An asparagine is the most distinctive residue of this site: a polar side chain on a helix whose exposed face is otherwise mostly alanine and methionine. The helix belongs to the target, an ABM domain-containing protein from Nocardioidaceae, of which the sequence below may be only one domain.

Target: MRVSGDPRAVEAFDAATLQGVADRGKAAGAIRHRFFTNGGEVLVIDEWPDRESFQAFFESETDIANVMAAAGATSPPTIEFWDRMDVSESINWD

The binder is a nanobody, numbered sequentially along the chain shown.

Starting nanobody: QVQLQESGGGLVQAGGSLRLSCAASGSTSSIKVTGWYRQAPGKLRELVAAISNNGITHYADSVKGRFTISRDNAKNTVYLQMNSLKAEDTAVYYCNAITWRGIEFEDYWGQGTQVTVSS

Structure prediction before any mutation:
């Protein structure tokens, strides 16, 4: 998910609220959840078992709008779905 | 579908005040973030203020302390109270609403309302 906004405002947002969103996501089936930036956008990379589980979680979650407003989001989010490849090489980042 | 109608613009003396209104109609329950933008002649459109459906706000640095964004859920209306107006606040002001259901995102724009600040 890409959102145009201030990544510093996301980093400064209420940590308990952000952790609550992440915890509810994990309970709903999220496998991985990480934030990235290029300085002018926030990129969230998740892994979910299926599209439907993500969609149901995203629709039910009320705090995402609060984070977007706080960041000064200037456009709707962009969401892309990618299938996980089974590539035989890896680096563990645990 | 969502439609947005701005009102409250006009001519005002520097140091004066205006209150802009953005009335939403249609599928208003899908609105998650509402924002006020402005565009002066020869400039890019810029974000002025935003408010979430739960009342979390953001302000551009140039308007902090002078402008207040607020919402009235019963009227499906978002307001921009503009105080201590300056000549550089002269612009067309646009309302924007970001909507989603599930992962279907859209945004909607009003037609704009002119604010002119005279010295």
């Amino acid at each position: 998910m890409r959102v145009s906004g201030d990544p510093r405002a996301v980093e400064a947002f209420d940590a308990a609220t952000l952790q609550g969103v992440a915890d509810r996501g994990k309970a709903a089936g999220a496998i991985r959840h990480r934030f990235f930036t290029n300085g002018g956008e926030v990129l969230v990379i998740d892994e979910w078992p299926d599209r439907e589980s993500f969609q149901a979680f995203f629709e039910s979650e009320t705090d995402i709008a609060n984070v977007m407003a706080a960041a000064g989001a200037t456009s709707p989010p962009t969401i892309e779905f990618w299938d996980r490849m089974d590539v035989s090489e890896s680096i563990n980042w645990d | 579908q969502v439609q947005l109608q701005e009102s409250g613009g006009g001519l005002v003396q520097a140091g004066g005040s205006l209150r802009l209104s953005c009335a939403a109609s249609g599928s208003t329950s899908s609105i998650k973030v509402t924002g006020w933008y402005r565009q002066a002649p020869g400039k890019l459109r810029e974000l002025v203020a935003a408010i979430s459906n739960n009342g979390i706000t953001h302000y551009a640095d140039s308007v902090k302390g002078r402008f207040t964004i607020s919402r009235d859920n019963a009227k499906n209306t978002v307001y921009l109270q503009m105080n201590s107006l300056k000549a550089e606040d002269t612009a067309v002001y646009y309302c924007n609403a970001i909507t989603w259901r599930g992962i279907e995102f859209e945004d909607y724009w009003g037609q704009g309302t002119q604010v002119t600040v005279s010295s």

No one has measured binding here; the structures and the effects described are all computed by a prediction model.

The asparagine is the target's N66. In the starting design, the binder's S52 and N54 (CDR2) hydrogen-bond to it, and I56 packs against it and the target's A70. H58 hydrogen-bonds to the backbone of A70, and V33 (CDR1) rests on the target's A65 and A69. CDR3 covers a greasier region: the binder's W100, I103 and F105 all meet the target's F58, while I98 and D107 lie against its P76. This design is the first template. Each new design is compared with the current template and replaces it only if it is predicted to be better.

Tell me if the CDR2 substitution I56->H compromises binding.

Result: It doesn't; binding is predicted to stay about the same, and the template keeps I56. The isoleucine packs on the target's N66 and A70. The histidine gives up A70 but packs on F13 and N66 and hydrogen-bonds to N66. The likely reading is an even trade, with polar contact replacing greasy contact.

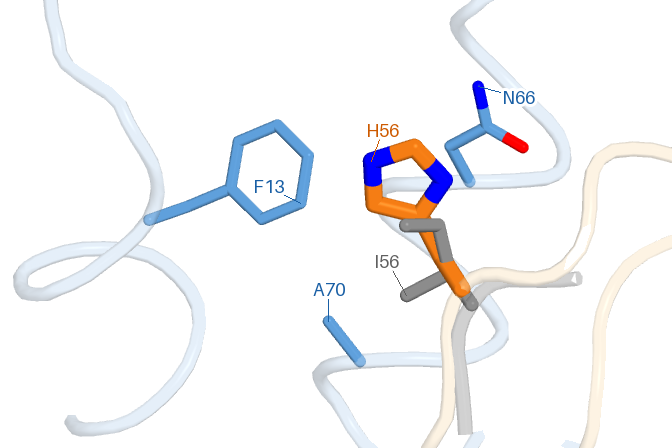
Close-up of I56->H, with the old side chain in gray, the new one in orange and the target's F13, N66 and A70 in blue. Each close-up shows one of several predicted models, with close polar atoms joined by dashes; only those that persist from model to model count as bonds in the text.

Explain what K32->V + I56->H + I103->V does to the binding of the binder.

Result: It is predicted to impair binding severely, so the template stays. K32 (CDR1) only comes near the target's A65, whereas I103 (CDR3) packs on F54, Q55, F58, I79 and F81. The variant has no reliably modelled pose, so its new contacts can't be read. I56->H alone was neutral, which draws suspicion to the other two substitutions or to the combination. Valine is smaller than isoleucine and may fill the space around F58 less well.

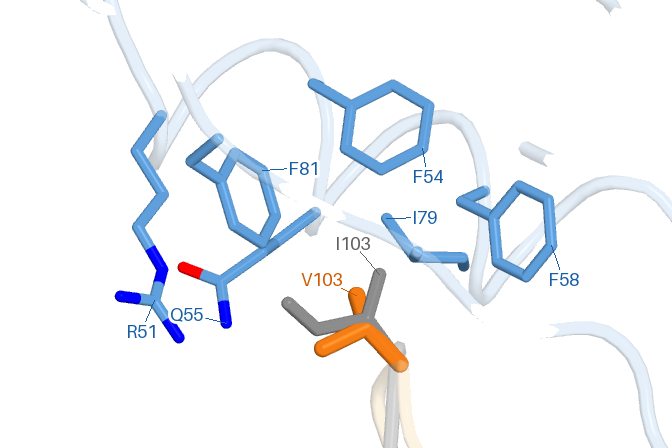
Close-up of I103->V, with the target's R51, F54, Q55, F58, I79 and F81.

Would swapping the template for the V33->W + S52->W + I56->V variant improve our hit against the target?

Result: No, the prediction is a large setback, and the template is unchanged. V33 sits on the target's A65 and A69, S52 hydrogen-bonds to N66, and I56 packs on N66 and A70. The model can't settle on a placement for the variant. Two tryptophans are probably a lot of bulk for this spot, and one of them replaces a serine that bonds to N66, but the trio doesn't show which change matters most.

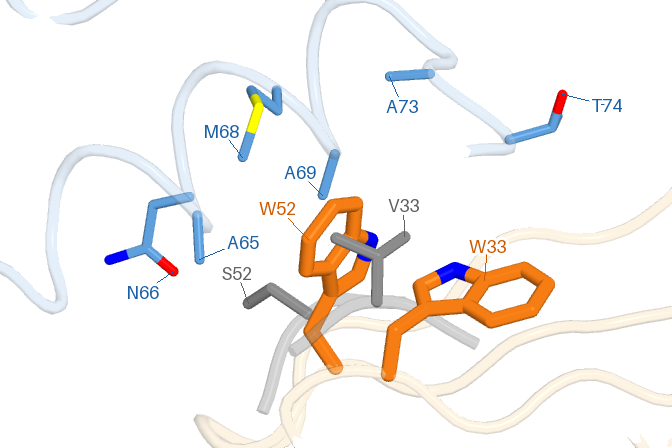
Close-up of S52->W and V33->W, with the target's A65, N66, M68, A69, A73 and T74.

Tell me if A50->Q + S52->I + G102->S compromises binding.

Result: Yes, binding is predicted to be badly compromised, and the template stays. A50 (CDR2) lies near the target's A69, and G102 (CDR3) near F58 and E59, both with little real contact. S52 is the one with a firm role, its hydrogen bond to N66. Isoleucine's side chain can't form that bond, which may contribute, though the three changes are not separated and the new pose is too uncertain to interpret.

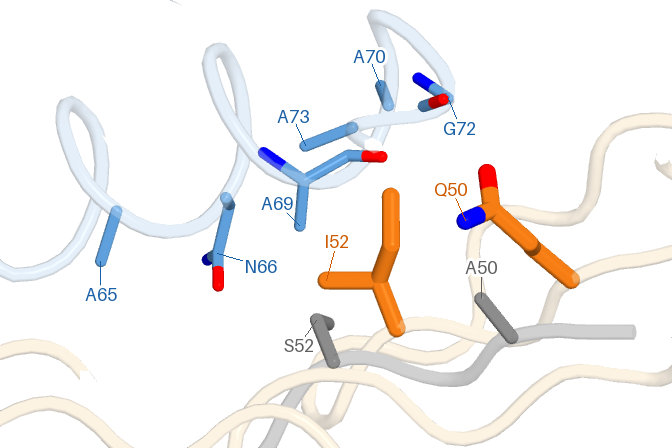
Close-up of S52->I and A50->Q, with the target's A65, N66, A69, A70, G72 and A73.

Explain what T57->V + W100->E + F105->L does to the binding of the binder.

Result: It is predicted to impair binding severely; the template is kept. T57 (CDR2) only skirts the target's A69 and A70. The two CDR3 residues do more: W100 packs on F58, A65 and M68, and F105 on F58, P76, P77 and I79. No dependable pose emerges for the variant. A plausible culprit is the glutamate, which puts a negative charge where a large aromatic ring met nonpolar side chains, but the trio can't prove it.

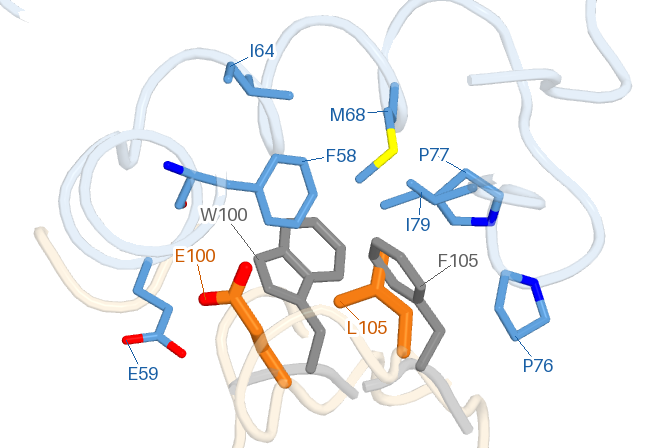
Close-up of F105->L and W100->E, with the target's F58, E59, I64, M68, P76, P77 and I79.

Would swapping the template for the I103->L variant improve our hit against the target?

Result: Yes, an improvement is predicted, and L103 is carried forward. Leucine keeps the isoleucine's packing on the target's F54, Q55, F58 and F81 and gives up I79. Nearby, the binder's W100 now also packs on I64. The two side chains are equally greasy and differ only in where they branch, so the gain probably comes from a better fit in shape. As the only change, this substitution earns the credit.

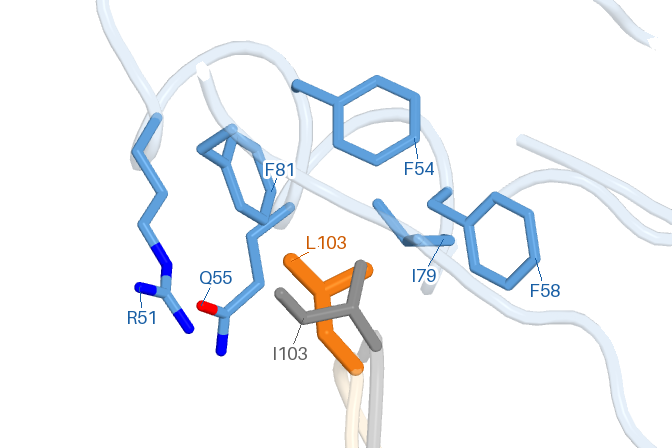
Close-up of I103->L, with the target's R51, F54, Q55, F58, I79 and F81.

Tell me if the CDR3 substitution F105->D compromises binding.

Result: Yes, the predicted loss is large, and the template keeps F105. The phenylalanine packs on the target's F58, P76, P77 and I79; the aspartate holds on to P76 alone. Its neighbors slip too: I98 loses M68, and L103 loses F58. The likely cause is a small charged group standing where a nonpolar ring was needed, and here a single change is responsible.

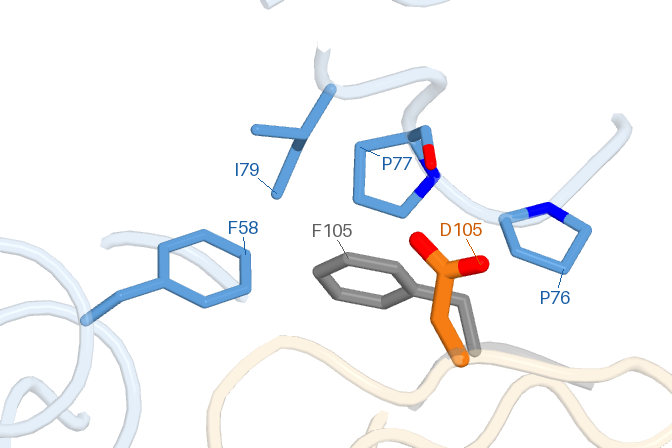
Close-up of F105->D, with the target's F58, P76, P77 and I79.

Explain what the CDR2 substitution T57->F does to the binding of the binder.

Result: It is predicted to leave binding about unchanged, so the template stays as it was. T57 lies at the margin, close to the target's A69 and A70 but with hardly any contact, and the phenylalanine is in the same situation. Even a large aromatic group seems to matter little when it doesn't press on the target.

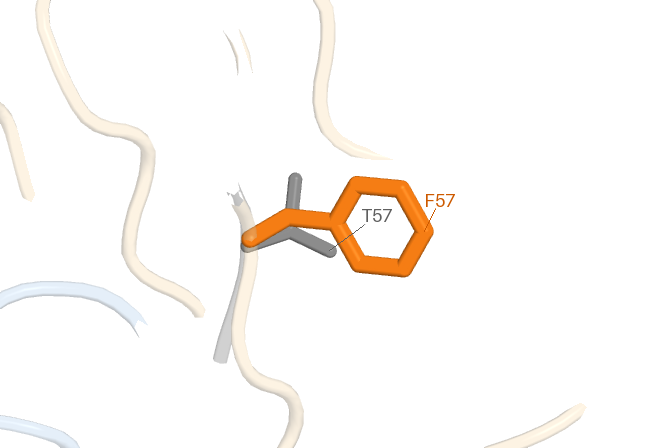
Close-up of T57->F, where no target residue is near enough to be drawn.

Would swapping the template for the I51->L + H58->V + I98->W variant improve our hit against the target?

Result: No, a large setback is predicted, and the template remains. I51 (CDR2) sits near the target's A69 with little contact. H58 hydrogen-bonds to the backbone of A70 and packs on A70 and G72, while I98 (CDR3) packs on M68, S75 and P76. The variant's pose is too unsure to give new contacts. Valine's side chain can't replace the histidine's hydrogen bond, which may be part of the loss; the tryptophan's share is unknown.

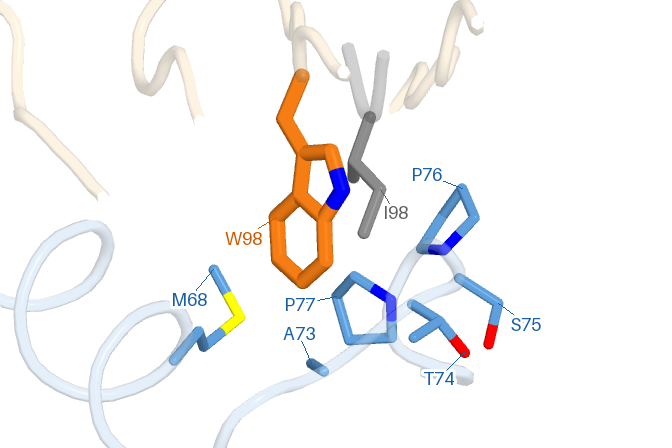
Close-up of I98->W, with the target's M68, A73, T74, S75, P76 and P77.

Tell me if the CDR3 substitution D107->F compromises binding.

Result: Yes, severely, according to the prediction, and the template keeps D107. The aspartate's only steady contact is packing against the target's P76, yet replacing it leaves the model without a trustworthy pose. Phenylalanine removes the negative charge and adds bulk at once. Either could be to blame, and the old contact alone doesn't explain so large a loss.

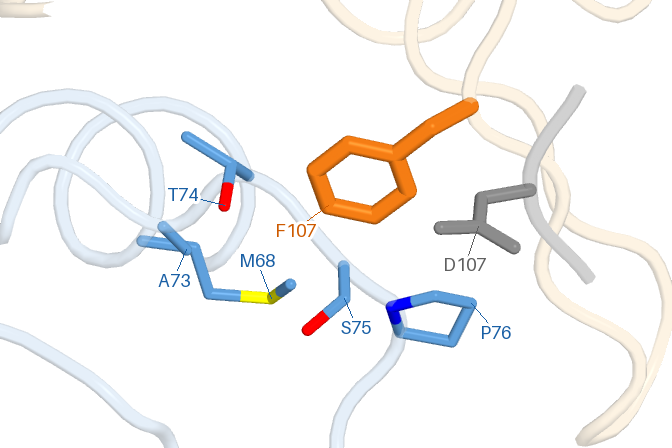
Close-up of D107->F, with the target's M68, A73, T74, S75 and P76.

Explain what S52->Y + W100->F + R101->K does to the binding of the binder.

Result: It is predicted to impair binding severely; the template is retained. S52 hydrogen-bonds to the target's N66, and W100 packs on F58, I64, A65 and M68. R101 (CDR3) has no steady target contact, so it is the least obvious suspect. The variant can't be placed with confidence. Phenylalanine is aromatic but smaller than tryptophan and may cover less of that surface, though the tyrosine could equally be at fault.

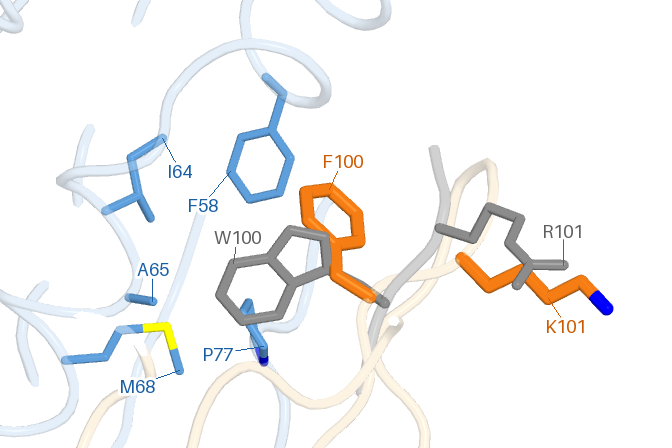
Close-up of W100->F and R101->K, with the variant laid onto the earlier design's pose and the target's F58, I64, A65, M68 and P77.

Would swapping the template for the I56->V + I98->L + F105->L variant improve our hit against the target?

Result: Yes, the prediction is an improvement, and all three substitutions join the template. V56 keeps the isoleucine's contacts with the target's N66 and A70. L98 keeps M68, S75 and P76 and adds T74. L105 gives up P76 and I79, holding F58 and P77. Around T74, the binder's Y37 (framework) and N96 (CDR3) gain hydrogen bonds, while Y37 and L47 lose packing. The new polar contacts may outweigh what L105 gives up, but the credit belongs to the trio.

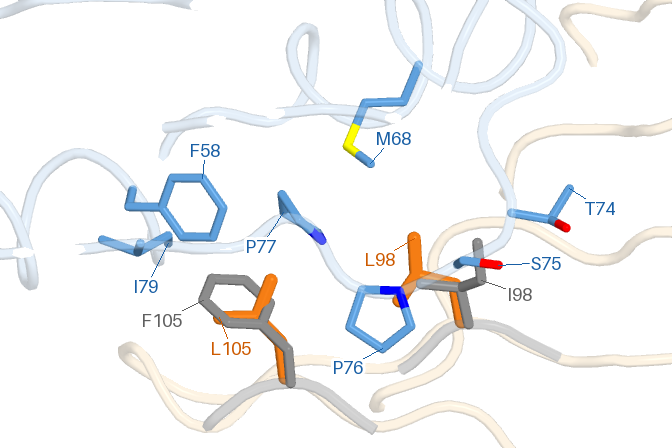
Close-up of I98->L and F105->L, with the target's F58, M68, T74, S75, P76, P77 and I79.

Tell me if the CDR1 substitution V33->F compromises binding.

Result: Yes, a large loss is predicted, and the template keeps V33. The valine now packs on the target's A65, A69 and T74. With phenylalanine there, no convincing pose is found. The spot is lined with small side chains, and the ring is probably too big for it. This time the change stands alone.

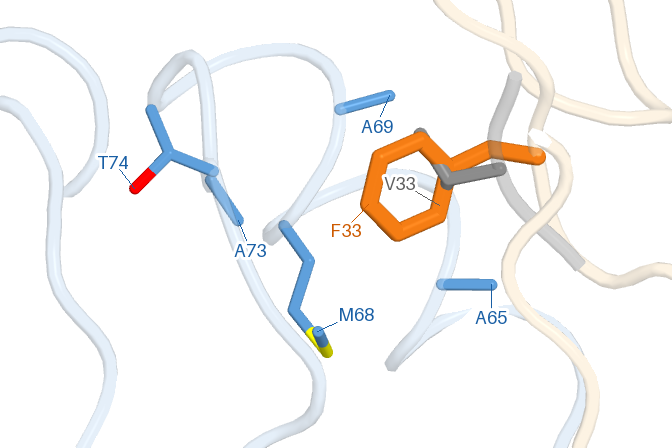
Close-up of V33->F, with the target's A65, M68, A69, A73 and T74.

Explain what V33->I + L105->F + D107->E does to the binding of the binder.

Result: It is predicted to enhance binding, and all three substitutions are carried forward. I33 keeps the valine's contacts and adds the target's M68. F105, the starting residue restored, regains P76 and I79 alongside F58 and P77. E107 packs on S75 as well as P76 and hydrogen-bonds to S75. There are costs: L98 loses M68, W100 loses I64, and the G102 backbone loses a hydrogen bond to E59. Fuller nonpolar packing probably helps, though no one change can claim the gain.

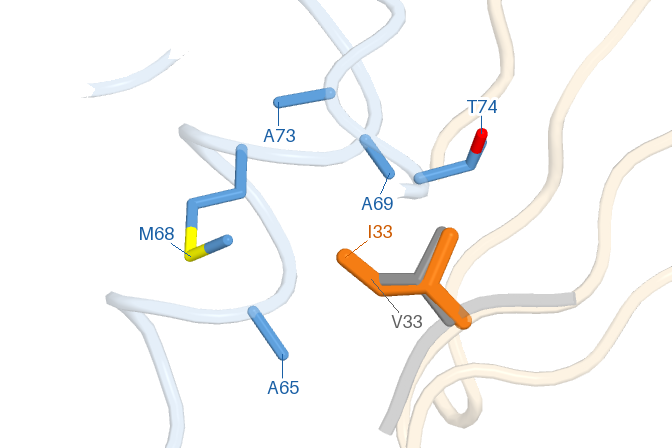
Close-up of V33->I, with the target's A65, M68, A69, A73 and T74.

Would swapping the template for the G35->D + S52->T + V56->A variant improve our hit against the target?

Result: No, a large setback is predicted, and the template stands. T52 keeps the hydrogen bond to the target's N66 and adds packing on A65. D35 (CDR1) packs on T74, which G35 merely approached. A56 holds N66 but loses A70, as its smaller side chain might suggest. Elsewhere, N54 loses its packing on N66, and N96 its bond to the backbone of T74. These shifts look modest beside the size of the loss, so the contacts don't fully explain it.

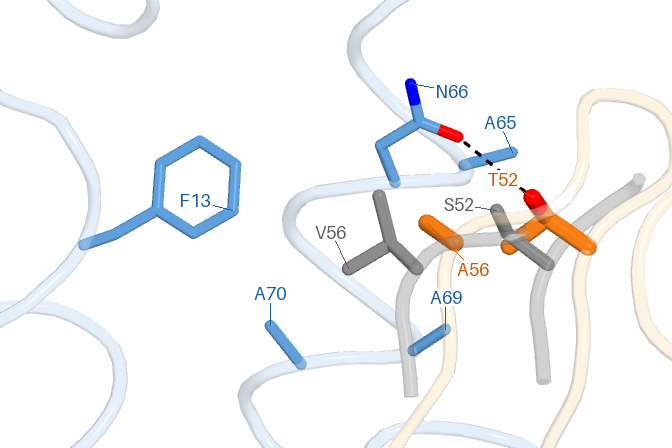
Close-up of S52->T and V56->A, with the target's F13, A65, N66, A69 and A70.

Tell me if N53->F + N54->S + F105->W compromises binding.

Result: Yes, binding is predicted to be weaker, though the loss is not among the largest; the template stays. F53 (CDR2) gains packing on the target's T62. S54 keeps the hydrogen bond to N66 but, being smaller, loses the packing. W105 holds all of the phenylalanine's contacts and adds M68. Meanwhile E107 loses its hydrogen bond to S75, which may account for some of the drop. The extra contacts evidently don't compensate.

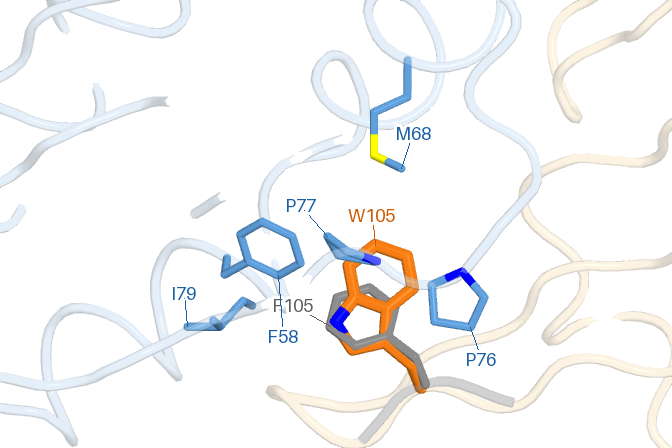
Close-up of F105->W, with the target's F58, M68, P76, P77 and I79.

Explain what G35->Y + G102->D + F105->A does to the binding of the binder.

Result: It is predicted to impair binding severely, and the template is unchanged. Y35 hydrogen-bonds to the backbone of the target's A73 and packs on A73 and T74. D102 hydrogen-bonds to Q55, but its negative charge lies close to that of the target's E59. A105 keeps P76 and P77 and loses F58 and I79. The missing ring and the like charges are both reasonable suspects, and the trio doesn't separate them.

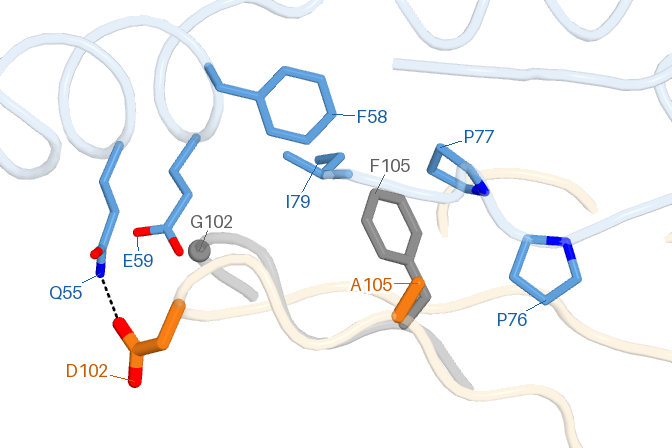
Close-up of F105->A and G102->D, with the target's Q55, F58, E59, P76, P77 and I79.

The last template is therefore the best design overall, predicted to be far better than the start. It differs by five substitutions: V33->I + I56->V + I98->L + I103->L + D107->E.

Final nanobody: QVQLQESGGGLVQAGGSLRLSCAASGSTSSIKITGWYRQAPGKLRELVAAISNNGVTHYADSVKGRFTISRDNAKNTVYLQMNSLKAEDTAVYYCNALTWRGLEFEEYWGQGTQVTVSS

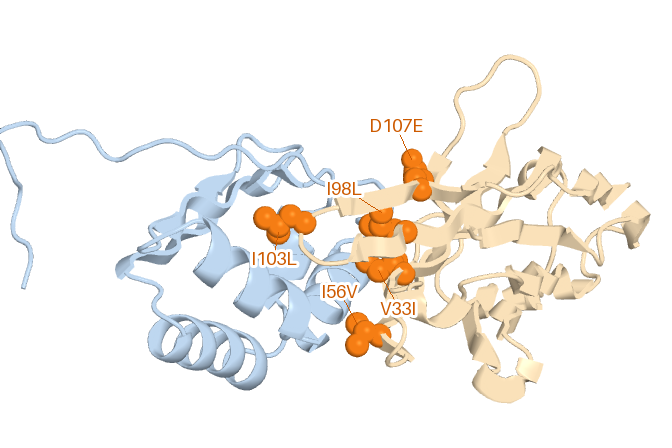
The whole final complex, with the target in pale blue, the binder in pale orange and the side chains that differ from the start as orange spheres.

What does this target want from a binder? Around the target's F58, the predictions favor nonpolar side chains of the right shape. Leucine at 103 is the clearest case, since it beat isoleucine on its own. Position 105 favors a large nonpolar group: aspartate alone is costly, alanine appears only in a failed trio, and leucine appears in one failed and one improved trio. Phenylalanine is the safest choice there, and tryptophan remains unresolved. Tryptophan at 100 is worth keeping, since glutamate and phenylalanine both came in failed combinations.

Against the alanine-rich helix, position 33 favors a compact aliphatic side chain. Isoleucine arrived in an improved trio, while phenylalanine alone failed badly. Position 56 is more forgiving: histidine is neutral and valine sits in the best design, though alanine came in a failed trio. For N66, the predictions favor keeping the small polar S52 and N54, and for the backbone of A70, keeping H58. Their replacements appeared only in losing combinations, so their separate importance is unproven.

Near S75 and P76, an acid at 107 is favored and phenylalanine is not. Leucine at 98 belongs to an improved trio. The main things to avoid are a charge buried against F58 and I79, a bulky ring at 33 or 107, and a negative charge beside E59, this last on weaker evidence. An added contact is not automatically a gain: several losing designs made new ones.